Researcher: Which surface of the recombinase does this nanobody cover?

Modeller: A patch where short helical stretches meet neighbouring loops, mixing hydrophobic side chains, charged groups and exposed backbone. All the structures and binding effects here are calculated, and only experiments could confirm them.

Researcher: Both chains are numbered sequentially, with no antibody numbering scheme.

The target is: MKRSPLKSRRDKPRRKAPERVQHNRTKPKAGAPPTARERQHIAEVGAMPCLVCGRPSTVHHVTASRHGGRITRTHKRVVPLCPVHHQIQHGPRESVEALNHGGFFDEYGIDLLAVADRLWAAFEARG

The starting nanobody is: QVQLVESGGGLVQAGGSLRLSCTASGRTDNINSMAWFRQAPGKERDRVSAISLLNGRTWYHDSVKGRFTISRDNAKNTVYLQMNSLKPEDTAVYYCAAKDIALTFGANGYDYWGQGTQVTVSS

This is the structural model for those sequences.
Amino acid sequence: MKRSPLKSRRDKPRRKAPERVQHNRTKPKAGAPPTARERQHIAEVGAMPCLVCGRPSTVHHVTASRHGGRITRTHKRVVPLCPVHHQIQHGPRESVEALNHGGFFDEYGIDLLAVADRLWAAFEARG
Amino acid sequence: QVQLVESGGGLVQAGGSLRLSCTASGRTDNINSMAWFRQAPGKERDRVSAISLLNGRTWYHDSVKGRFTISRDNAKNTVYLQMNSLKPEDTAVYYCAAKDIALTFGANGYDYWGQGTQVTVSS
């Protein structure tokens, strides 16, 4: 697949759309909305090319193992994946939703949790 | 600008063992996984095993499961491939490869490659 040099409309200023947390109040133990720094990180990650193919990305929250037996999303663990590599409806054989984290590593050699933590650490080091 | 250096190859009788090592040097901070590949004469280069350098998750090709073990020593930036119960079919040049998070902007597979080390398994 040829990586498109297409200038993405995602080079606009950070989307004002939903902070992604608009449904968090409907879940038991839903996480807090992202902080200002977390929103900045999410926006910067969303501007990165897909880790697999280099096409324009969406932001995928990498779910980690539980703390105290619960699964909690963190707004710090995010990675850039295009719709095909992110979402099962766009990538029924290619996406992390279809493959899970282990299958994604098996297929692409990419450890998404490790990448998410590395991206946050680099962001945090910049202040 | 990562260099990978393999060692540990050689000649061994069938049923024997070898341990390969691959040491990464240079700007290794962004290396997130490493893998071993092998290529026999006239064959495609195939991935044999892989390991995440951050959490240790491993993967093995079906032809080596139960016989080969990949491991890491992060303090030394080194991964190992312990090869047990070797068969003549394992004869190949073995290559170390690494994937760099900063260079993931395409469907490239692995970004850095070693020169390879010959493994020969005699009958």
């Amino acid at each position: 697949m040829k990586r498109s040099p297409l200038k993405s409309r995602r080079d606009k200023p950070r989307r004002k759309a939903p902070e992604r947390v608009q449904h968090n109040r409907t879940k038991p133990k839903a996480g807090a909305p992202p902080t200002a720094r977390e929103r900045q990180h999410i926006a910067e990650v969303g501007a990165m090319p897909c880790l697999v193919c280099g096409r324009p990305s969406t932001v995928h929250h990498v779910t980690a193992s539980r703390h105290g037996g619960r699964i909690t999303r963190t707004h710090k663990r995010v990675v850039p994946l295009c719709p095909v590599h992110h979402q099962i409806q766009h990538g029924p054989r290619e996406s992390v939703e279809a493959l899970n984290h282990g299958g994604f590593f098996d297929e692409y050699g990419i450890d998404l949790l490790a990448v998410a933590d590395r991206l946050w650490a680099a962001f945090e080091a910049r202040g | 600008q990562v260099q990978l250096v393999e060692s540990g190859g050689g000649l061994v009788q069938a049923g024997g063992s070898l341990r390969l090592s691959c040491t990464a040097s240079g700007r290794t901070d962004n290396i997130n996984s490493m893998a071993w590949f092998r290529q026999a004469p006239g064959k495609e280069r195939d991935r044999v095993s892989a390991i995440s350098l951050l959490n240790g998750r491993t993967w093995y090709h079906d032809s080596v499961k139960g016989r080969f073990t990949i491991s890491r020593d992060n303090a030394k930036n080194t991964v190992y491939l312990q090869m047990n119960s070797l068969k003549p079919e394992d004869t190949a040049v073995y290559y170390c490869a690494a994937k760099d998070i900063a260079l993931t902007f395409g469907a490239n597979g692995y970004d850095y490659w070693g020169q390879g080390t010959q493994v020969t398994v005699s009958s």

The first variant has D to R at position 29, L to T at position 54 and N to K at position 55. How does it fare?

Modeller: It is predicted to bind more weakly than the start, which remains the working design. Originally, the backbone of binder D29 in CDR1 hydrogen-bonds to target R118, while in CDR2, L54 rests on target A114 and N55 hydrogen-bonds to target D111. The variant has no reliable placement, so its new contacts are unknown and no single swap can be blamed.

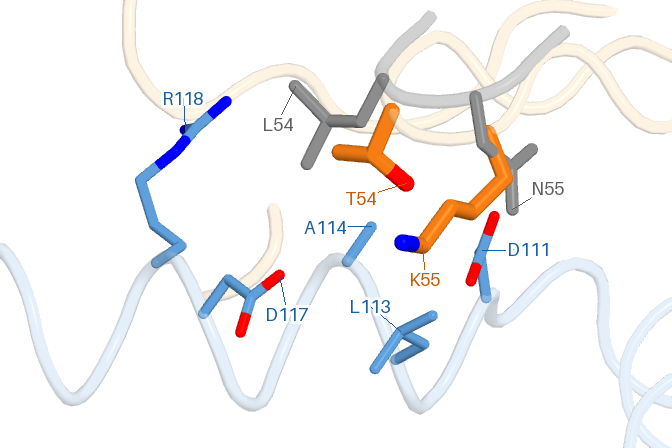
L to T at position 54 and N to K at position 55, overlaid on the earlier pose near target D111, A114 and R118, with old side chains gray, new ones orange and target residues blue. Only one of the repeated predictions is pictured each time, with dashes for its possible hydrogen bonds; some don't hold up in repeat predictions, and the text doesn't count them.

Researcher: What about N to L at position 32, L to K at position 54 and F to G at position 105?

Modeller: These are predicted to impair binding and are dropped. Binder N32 only grazes target G109 and V115, but L54 meets target A114, and the binder's F105 in CDR3 lies against target P49. The new pose is uncertain. Losing hydrophobic surface may contribute, as may a lysine near the positive target R118.

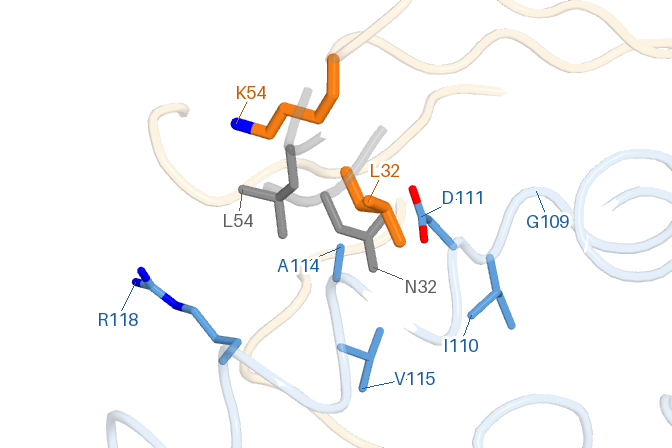
N to L at position 32 and L to K at position 54, near target G109, A114, V115 and R118.

Researcher: And N to W at position 30, R to L at position 57 and W to H at position 59?

Modeller: Predicted binding is weaker, so the start stays. Binder N30 hydrogen-bonds to target R118, R57 lies across target G102 and F105, and W59 covers target D106. Each swap changes the size or polarity of a contacting residue, and no dependable pose shows what replaces those contacts.

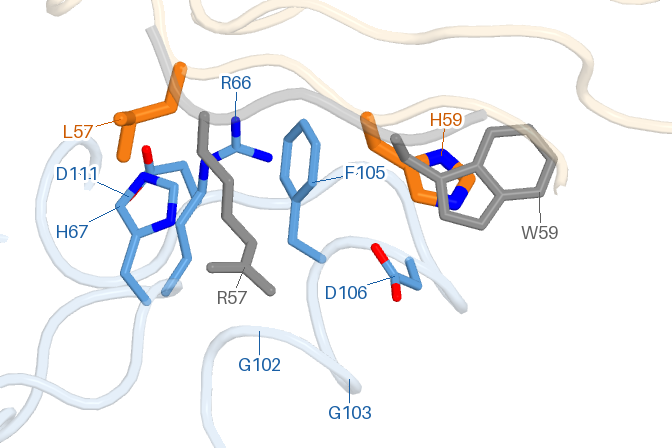
R to L at position 57 and W to H at position 59, near target G102, F105 and D106.

Researcher: In CDR3, what happens with K to I at position 99, T to V at position 104 and F to R at position 105?

Modeller: This variant is predicted to bind much more tightly and becomes the working design. Binder I99 meets target G109, where lysine met target I110. Binder T104 only brushed target L51, whereas valine, similar in shape but nonpolar, settles on target P49. Binder R105 leaves that proline to hydrogen-bond with the backbone of target L51 and lie along L51, V52 and I110. Arginine plausibly suits this loop by combining a long hydrocarbon stem with a hydrogen-bonding tip. Binder N32 also gains a hydrogen bond to the backbone of target D111. The three swaps share the credit.

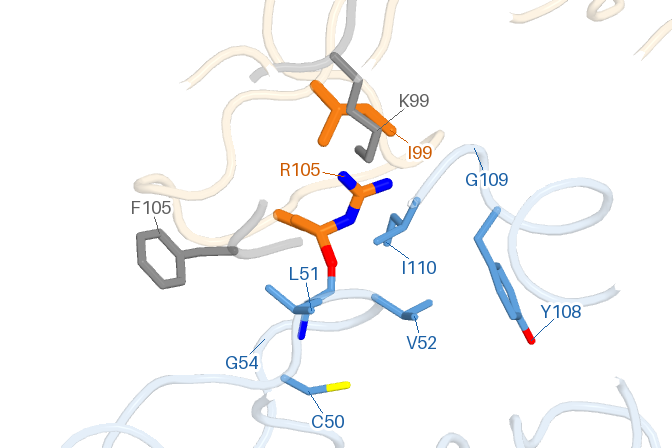
F to R at position 105 and K to I at position 99, with target L51, V52, G109 and I110.

Researcher: From there, take L to Y at position 54, R to V at position 57 and R to F at position 105.

Modeller: Together they are predicted to impair binding severely, and none is kept. In the working design, binder L54 touches target A114 and R118, R57 forms a salt bridge with target D106, and R105 bonds to the backbone of target L51. The variant cannot be placed with confidence. Valine and phenylalanine cannot make those polar links, which may be part of the cost.

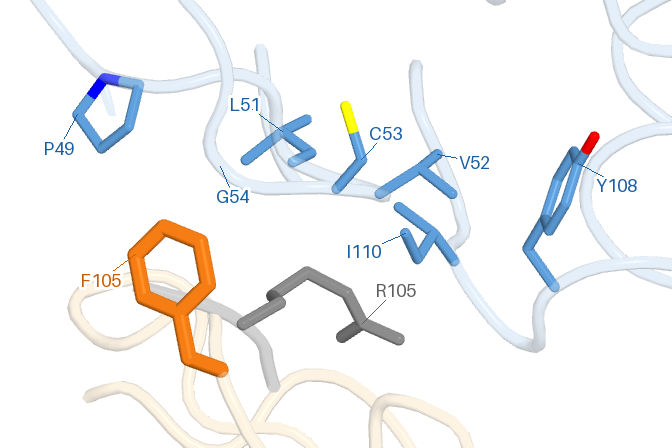
R to F at position 105, overlaid on the earlier pose beside target P49, L51, V52 and I110.

Researcher: What does N to R at position 55 do alone?

Modeller: It is predicted to improve binding and joins the working design. Asparagine hydrogen-bonds to target D111, while arginine lies against both D111 and target L113. Its longer reach and a positive charge near the aspartate probably help. Lysine appeared here only alongside other swaps, so charge alone is untested.

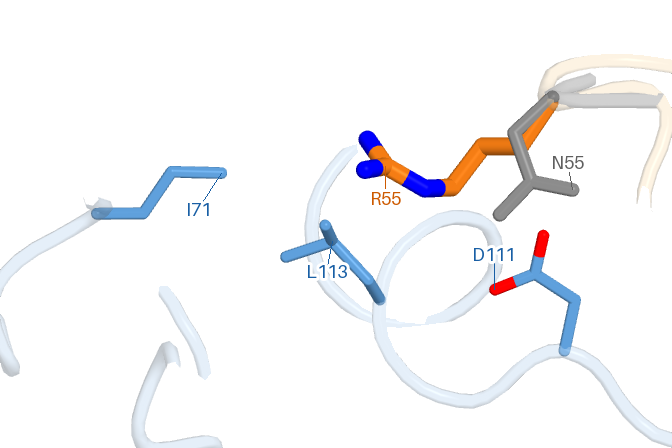
N to R at position 55, with the old binder overlaid on the new pose near target D111 and L113.

Researcher: How about N to D at position 32, I to K at position 51 and Y to F at position 110?

Modeller: Far weaker binding is predicted, with no trustworthy pose, so they are discarded. Binder N32 sits against target D111 and bonds to its backbone, and an aspartate there could be repelled. Binder I51 only skims target F105, as binder Y110 does target Y108 and G109. A lysine at 51 might also disturb the nanobody's own packing.

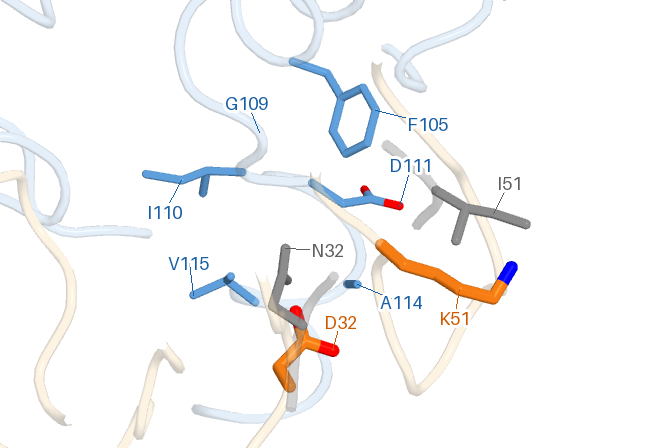
N to D at position 32 and I to K at position 51, near target F105, G109 and D111.

Researcher: And N to W at position 108?

Modeller: That swap is predicted to impair binding sharply and is left out. Binder N108 has no persistent target contact at this stage, and the variant's position is unresolved, so contacts don't explain the loss. The bulky ring might alter the shape of CDR3.

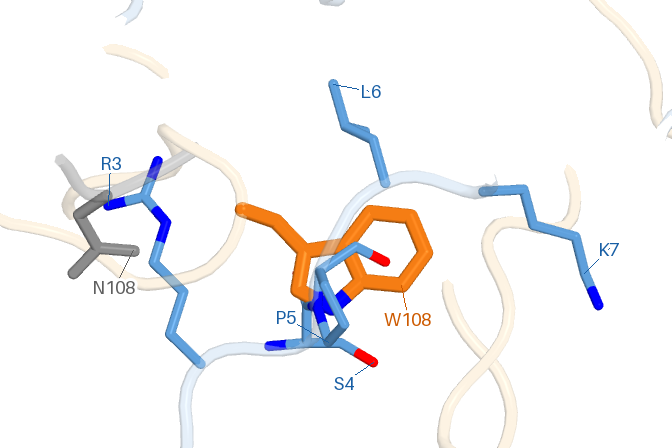
N to W at position 108, overlaid on the earlier pose near target R3, S4, P5, L6 and K7.

Researcher: Next are L to D at position 54 and G to D at position 109.

Modeller: The pair is predicted to bind more tightly, and both enter the working design. Binder D54 keeps leucine's contact with target A114 and adds a salt bridge to target R118. Binder position 109 makes no lasting contact before or after. As the pose shifts, binder I99 gains target I110, while binder N30 and I101 lose their contacts with target R118. The salt bridge is an appealing explanation, though neither swap is tested alone.

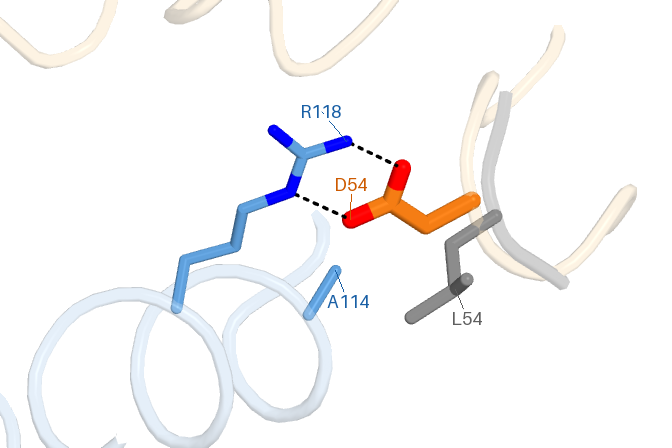
L to D at position 54, with target A114 and R118.

Researcher: What comes of S to R at position 52 and I to L at position 101?

Modeller: The prediction is weaker binding, so neither stays. Binder R52 still touches target F105 and D111, turning serine's hydrogen bond with D111 into a salt bridge. Binder position 101 trades target V115 for A114 and R118. The nanobody moves, and its R47 gains bonds to the backbone of target Y108 and G109. However, binder D29 loses target R118, and binder N32 gives up its packing and backbone bond at target D111 for a different hydrogen bond there. A new salt bridge apparently need not outweigh a rearranged interface.

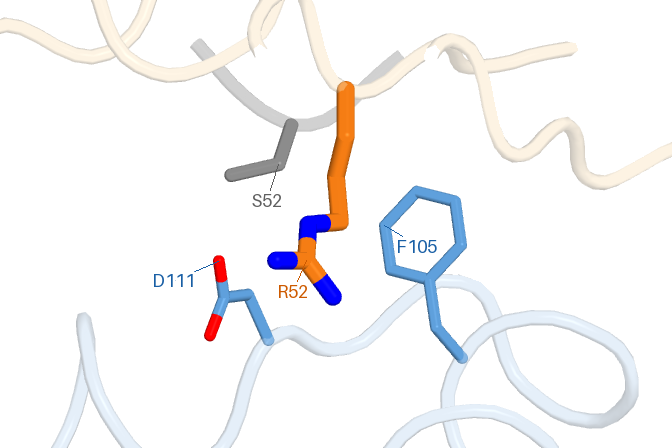
S to R at position 52, with target F105 and D111.

Researcher: And G to N at position 106?

Modeller: Predicted binding is essentially unchanged, and the working design keeps glycine. Binder G106 only brushes target V52 and C53, and asparagine makes no consistent contact, so little seems to be gained or lost.

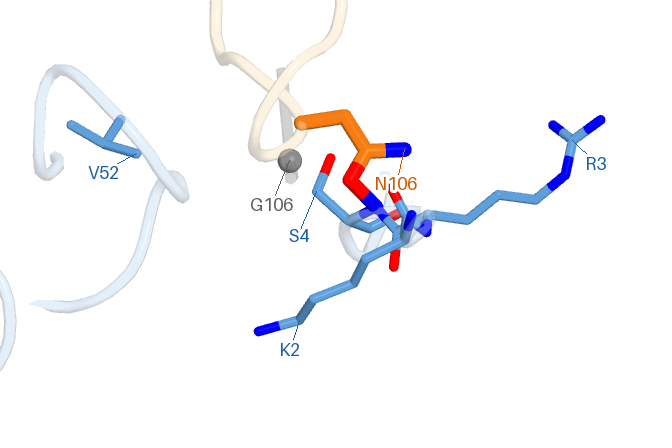
G to N at position 106, with the old binder overlaid on the new pose near target K2, R3, S4 and V52.

Researcher: What about I to Y at position 101, G to L at position 106 and Y to I at position 110?

Modeller: This set is predicted to bind far more weakly and is set aside. Binder I101 rests on target V115, while binder G106 and Y110 are marginal to the interface. No convincing pose emerges. Tyrosine may be too large at 101, but the other swaps could equally distort the loop.

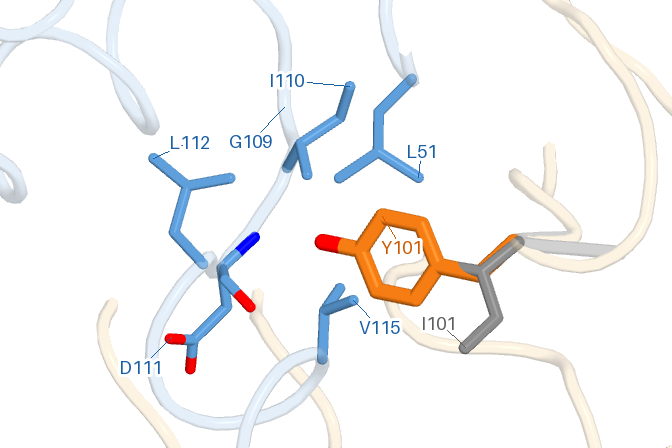
I to Y at position 101, overlaid on the earlier pose near target I110, D111 and V115.

Researcher: Then T to L at position 58 and A to I at position 107?

Modeller: They are predicted to impair binding and are not retained. Binder position 58 only grazes target F105 with either side chain. Binder I107 loses alanine's faint touch on target V52, and binder I99 loses target I110. The added hydrophobic bulk seems to find nothing to cover.

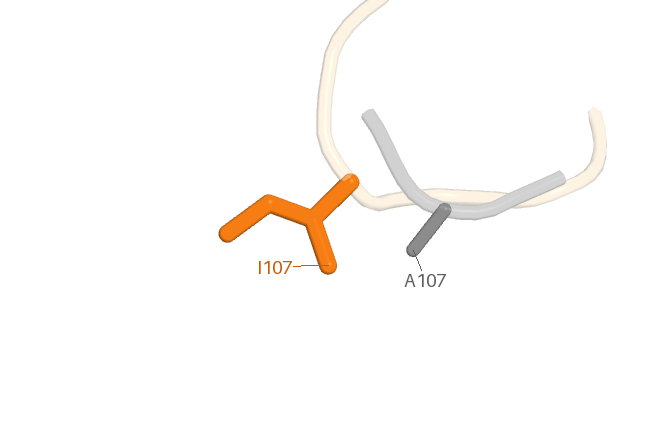
A to I at position 107, with the old binder overlaid on the new pose and no target residue close enough to draw.

Researcher: How do I to L at position 99 and V to G at position 104 compare?

Modeller: This variant is predicted to bind more weakly, so the working design stands. The pose shifts, binder L99 keeps target I110 but loses target G109, and binder G104 hardly reaches target P49, which valine covered. Thinner packing at either spot could account for the result.

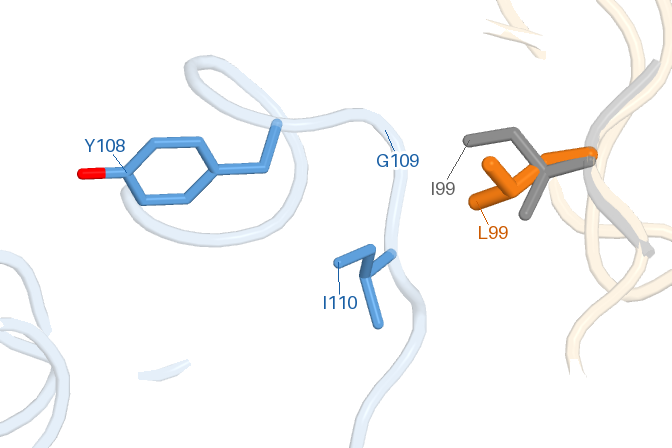
I to L at position 99, with the old binder overlaid on the new pose near target Y108, G109 and I110.

Researcher: Consider N to H at position 32, A to Y at position 107 and Y to M at position 110.

Modeller: Binding is predicted to weaken, and these are dropped. Binder H32 preserves the contacts with target D111 and adds target V115. Binder Y107, unlike alanine, lies along target E107, Y108 and G109 and bonds to the backbone of target F105 and Y108. In the shifted pose, binder I31 and I101 gain target R118, and target I110 exchanges binder I99 for V104. Binder M110 loses tyrosine's light contacts. With so much gained, the contacts don't explain the outcome.

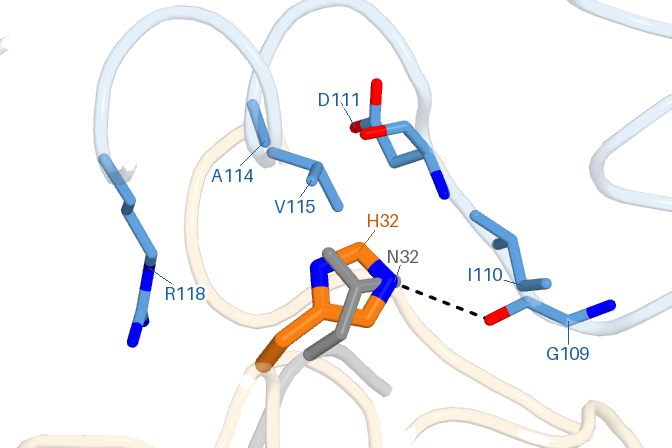
N to H at position 32, near target D111, V115 and R118.

Researcher: And R to P at position 55?

Modeller: Proline is predicted to impair binding greatly, so arginine stays. By now binder R55 forms a salt bridge with target D111 and lies against target L113 and A114. Proline only skims target R66 and H67. The nanobody is displaced, its F37 and N108 meeting target L6 and K7, while binder D54 loses target A114 and R118 and binder I99 loses target I110. Removing the long charged side chain and stiffening the backbone may both contribute.

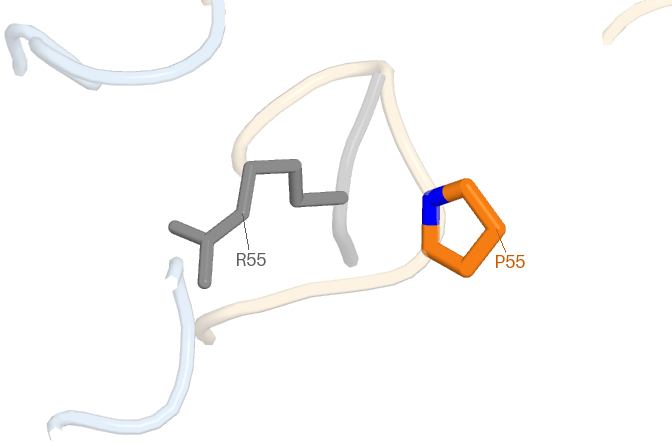
R to P at position 55, with the old binder overlaid on the new pose and no target residue close enough to draw.

Researcher: What about A to Y at position 50, S to F at position 52 and T to W at position 58?

Modeller: Much weaker binding is predicted, with no well-defined pose, and none is adopted. Binder A50 and S52 fit against target F105, S52 also hydrogen-bonds to target D111, and binder T58 is peripheral. Aromatic rings probably crowd this space, and phenylalanine cannot supply serine's bond.

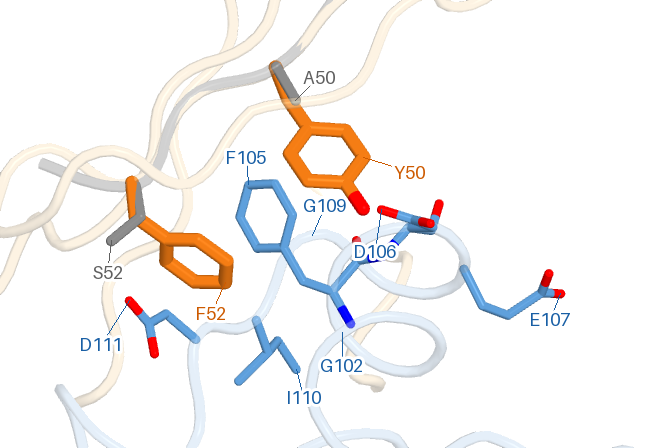
S to F at position 52 and A to Y at position 50, overlaid on the earlier pose near target F105, D106 and D111.

Researcher: Which design comes out best overall?

Modeller: The working design carrying D54, R55, I99, V104, R105 and D109. It is predicted to bind much more tightly than the start, with a confidently modelled interface.

Its sequence is: QVQLVESGGGLVQAGGSLRLSCTASGRTDNINSMAWFRQAPGKERDRVSAISLDRGRTWYHDSVKGRFTISRDNAKNTVYLQMNSLKPEDTAVYYCAAIDIALVRGANDYDYWGQGTQVTVSS

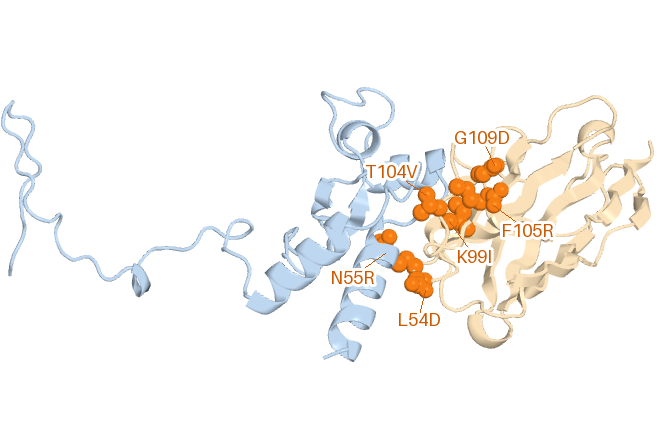
The final complex, with the target pale blue, the binder pale orange and side chains that differ from the start as orange spheres.

Researcher: So what does this target want from a binder?

Modeller: The predictions favor complementary charges in CDR2: binder D54 for target R118, R55 for target D111, and R57 for target D106, beside binder W59. They favor small residues at binder positions 50 and 52 against target F105, and branched hydrophobic ones in CDR3: I99 on target G109 and I110, I101 on target V115, and V104 on target P49. Binder N32, S33 and R47 add hydrogen bonds to the target's backbone. Binder R105 belongs to the largest gain, though its contacts are not evident in the final model, and the role of binder D109 is unexplained.

The clearest things to avoid are proline at binder position 55 and tryptophan at 108. Less certainly, since they come from combined swaps, the predictions disfavor bulk at binder positions 50 and 52, negative charge at 32, and stripping the side chain from 104.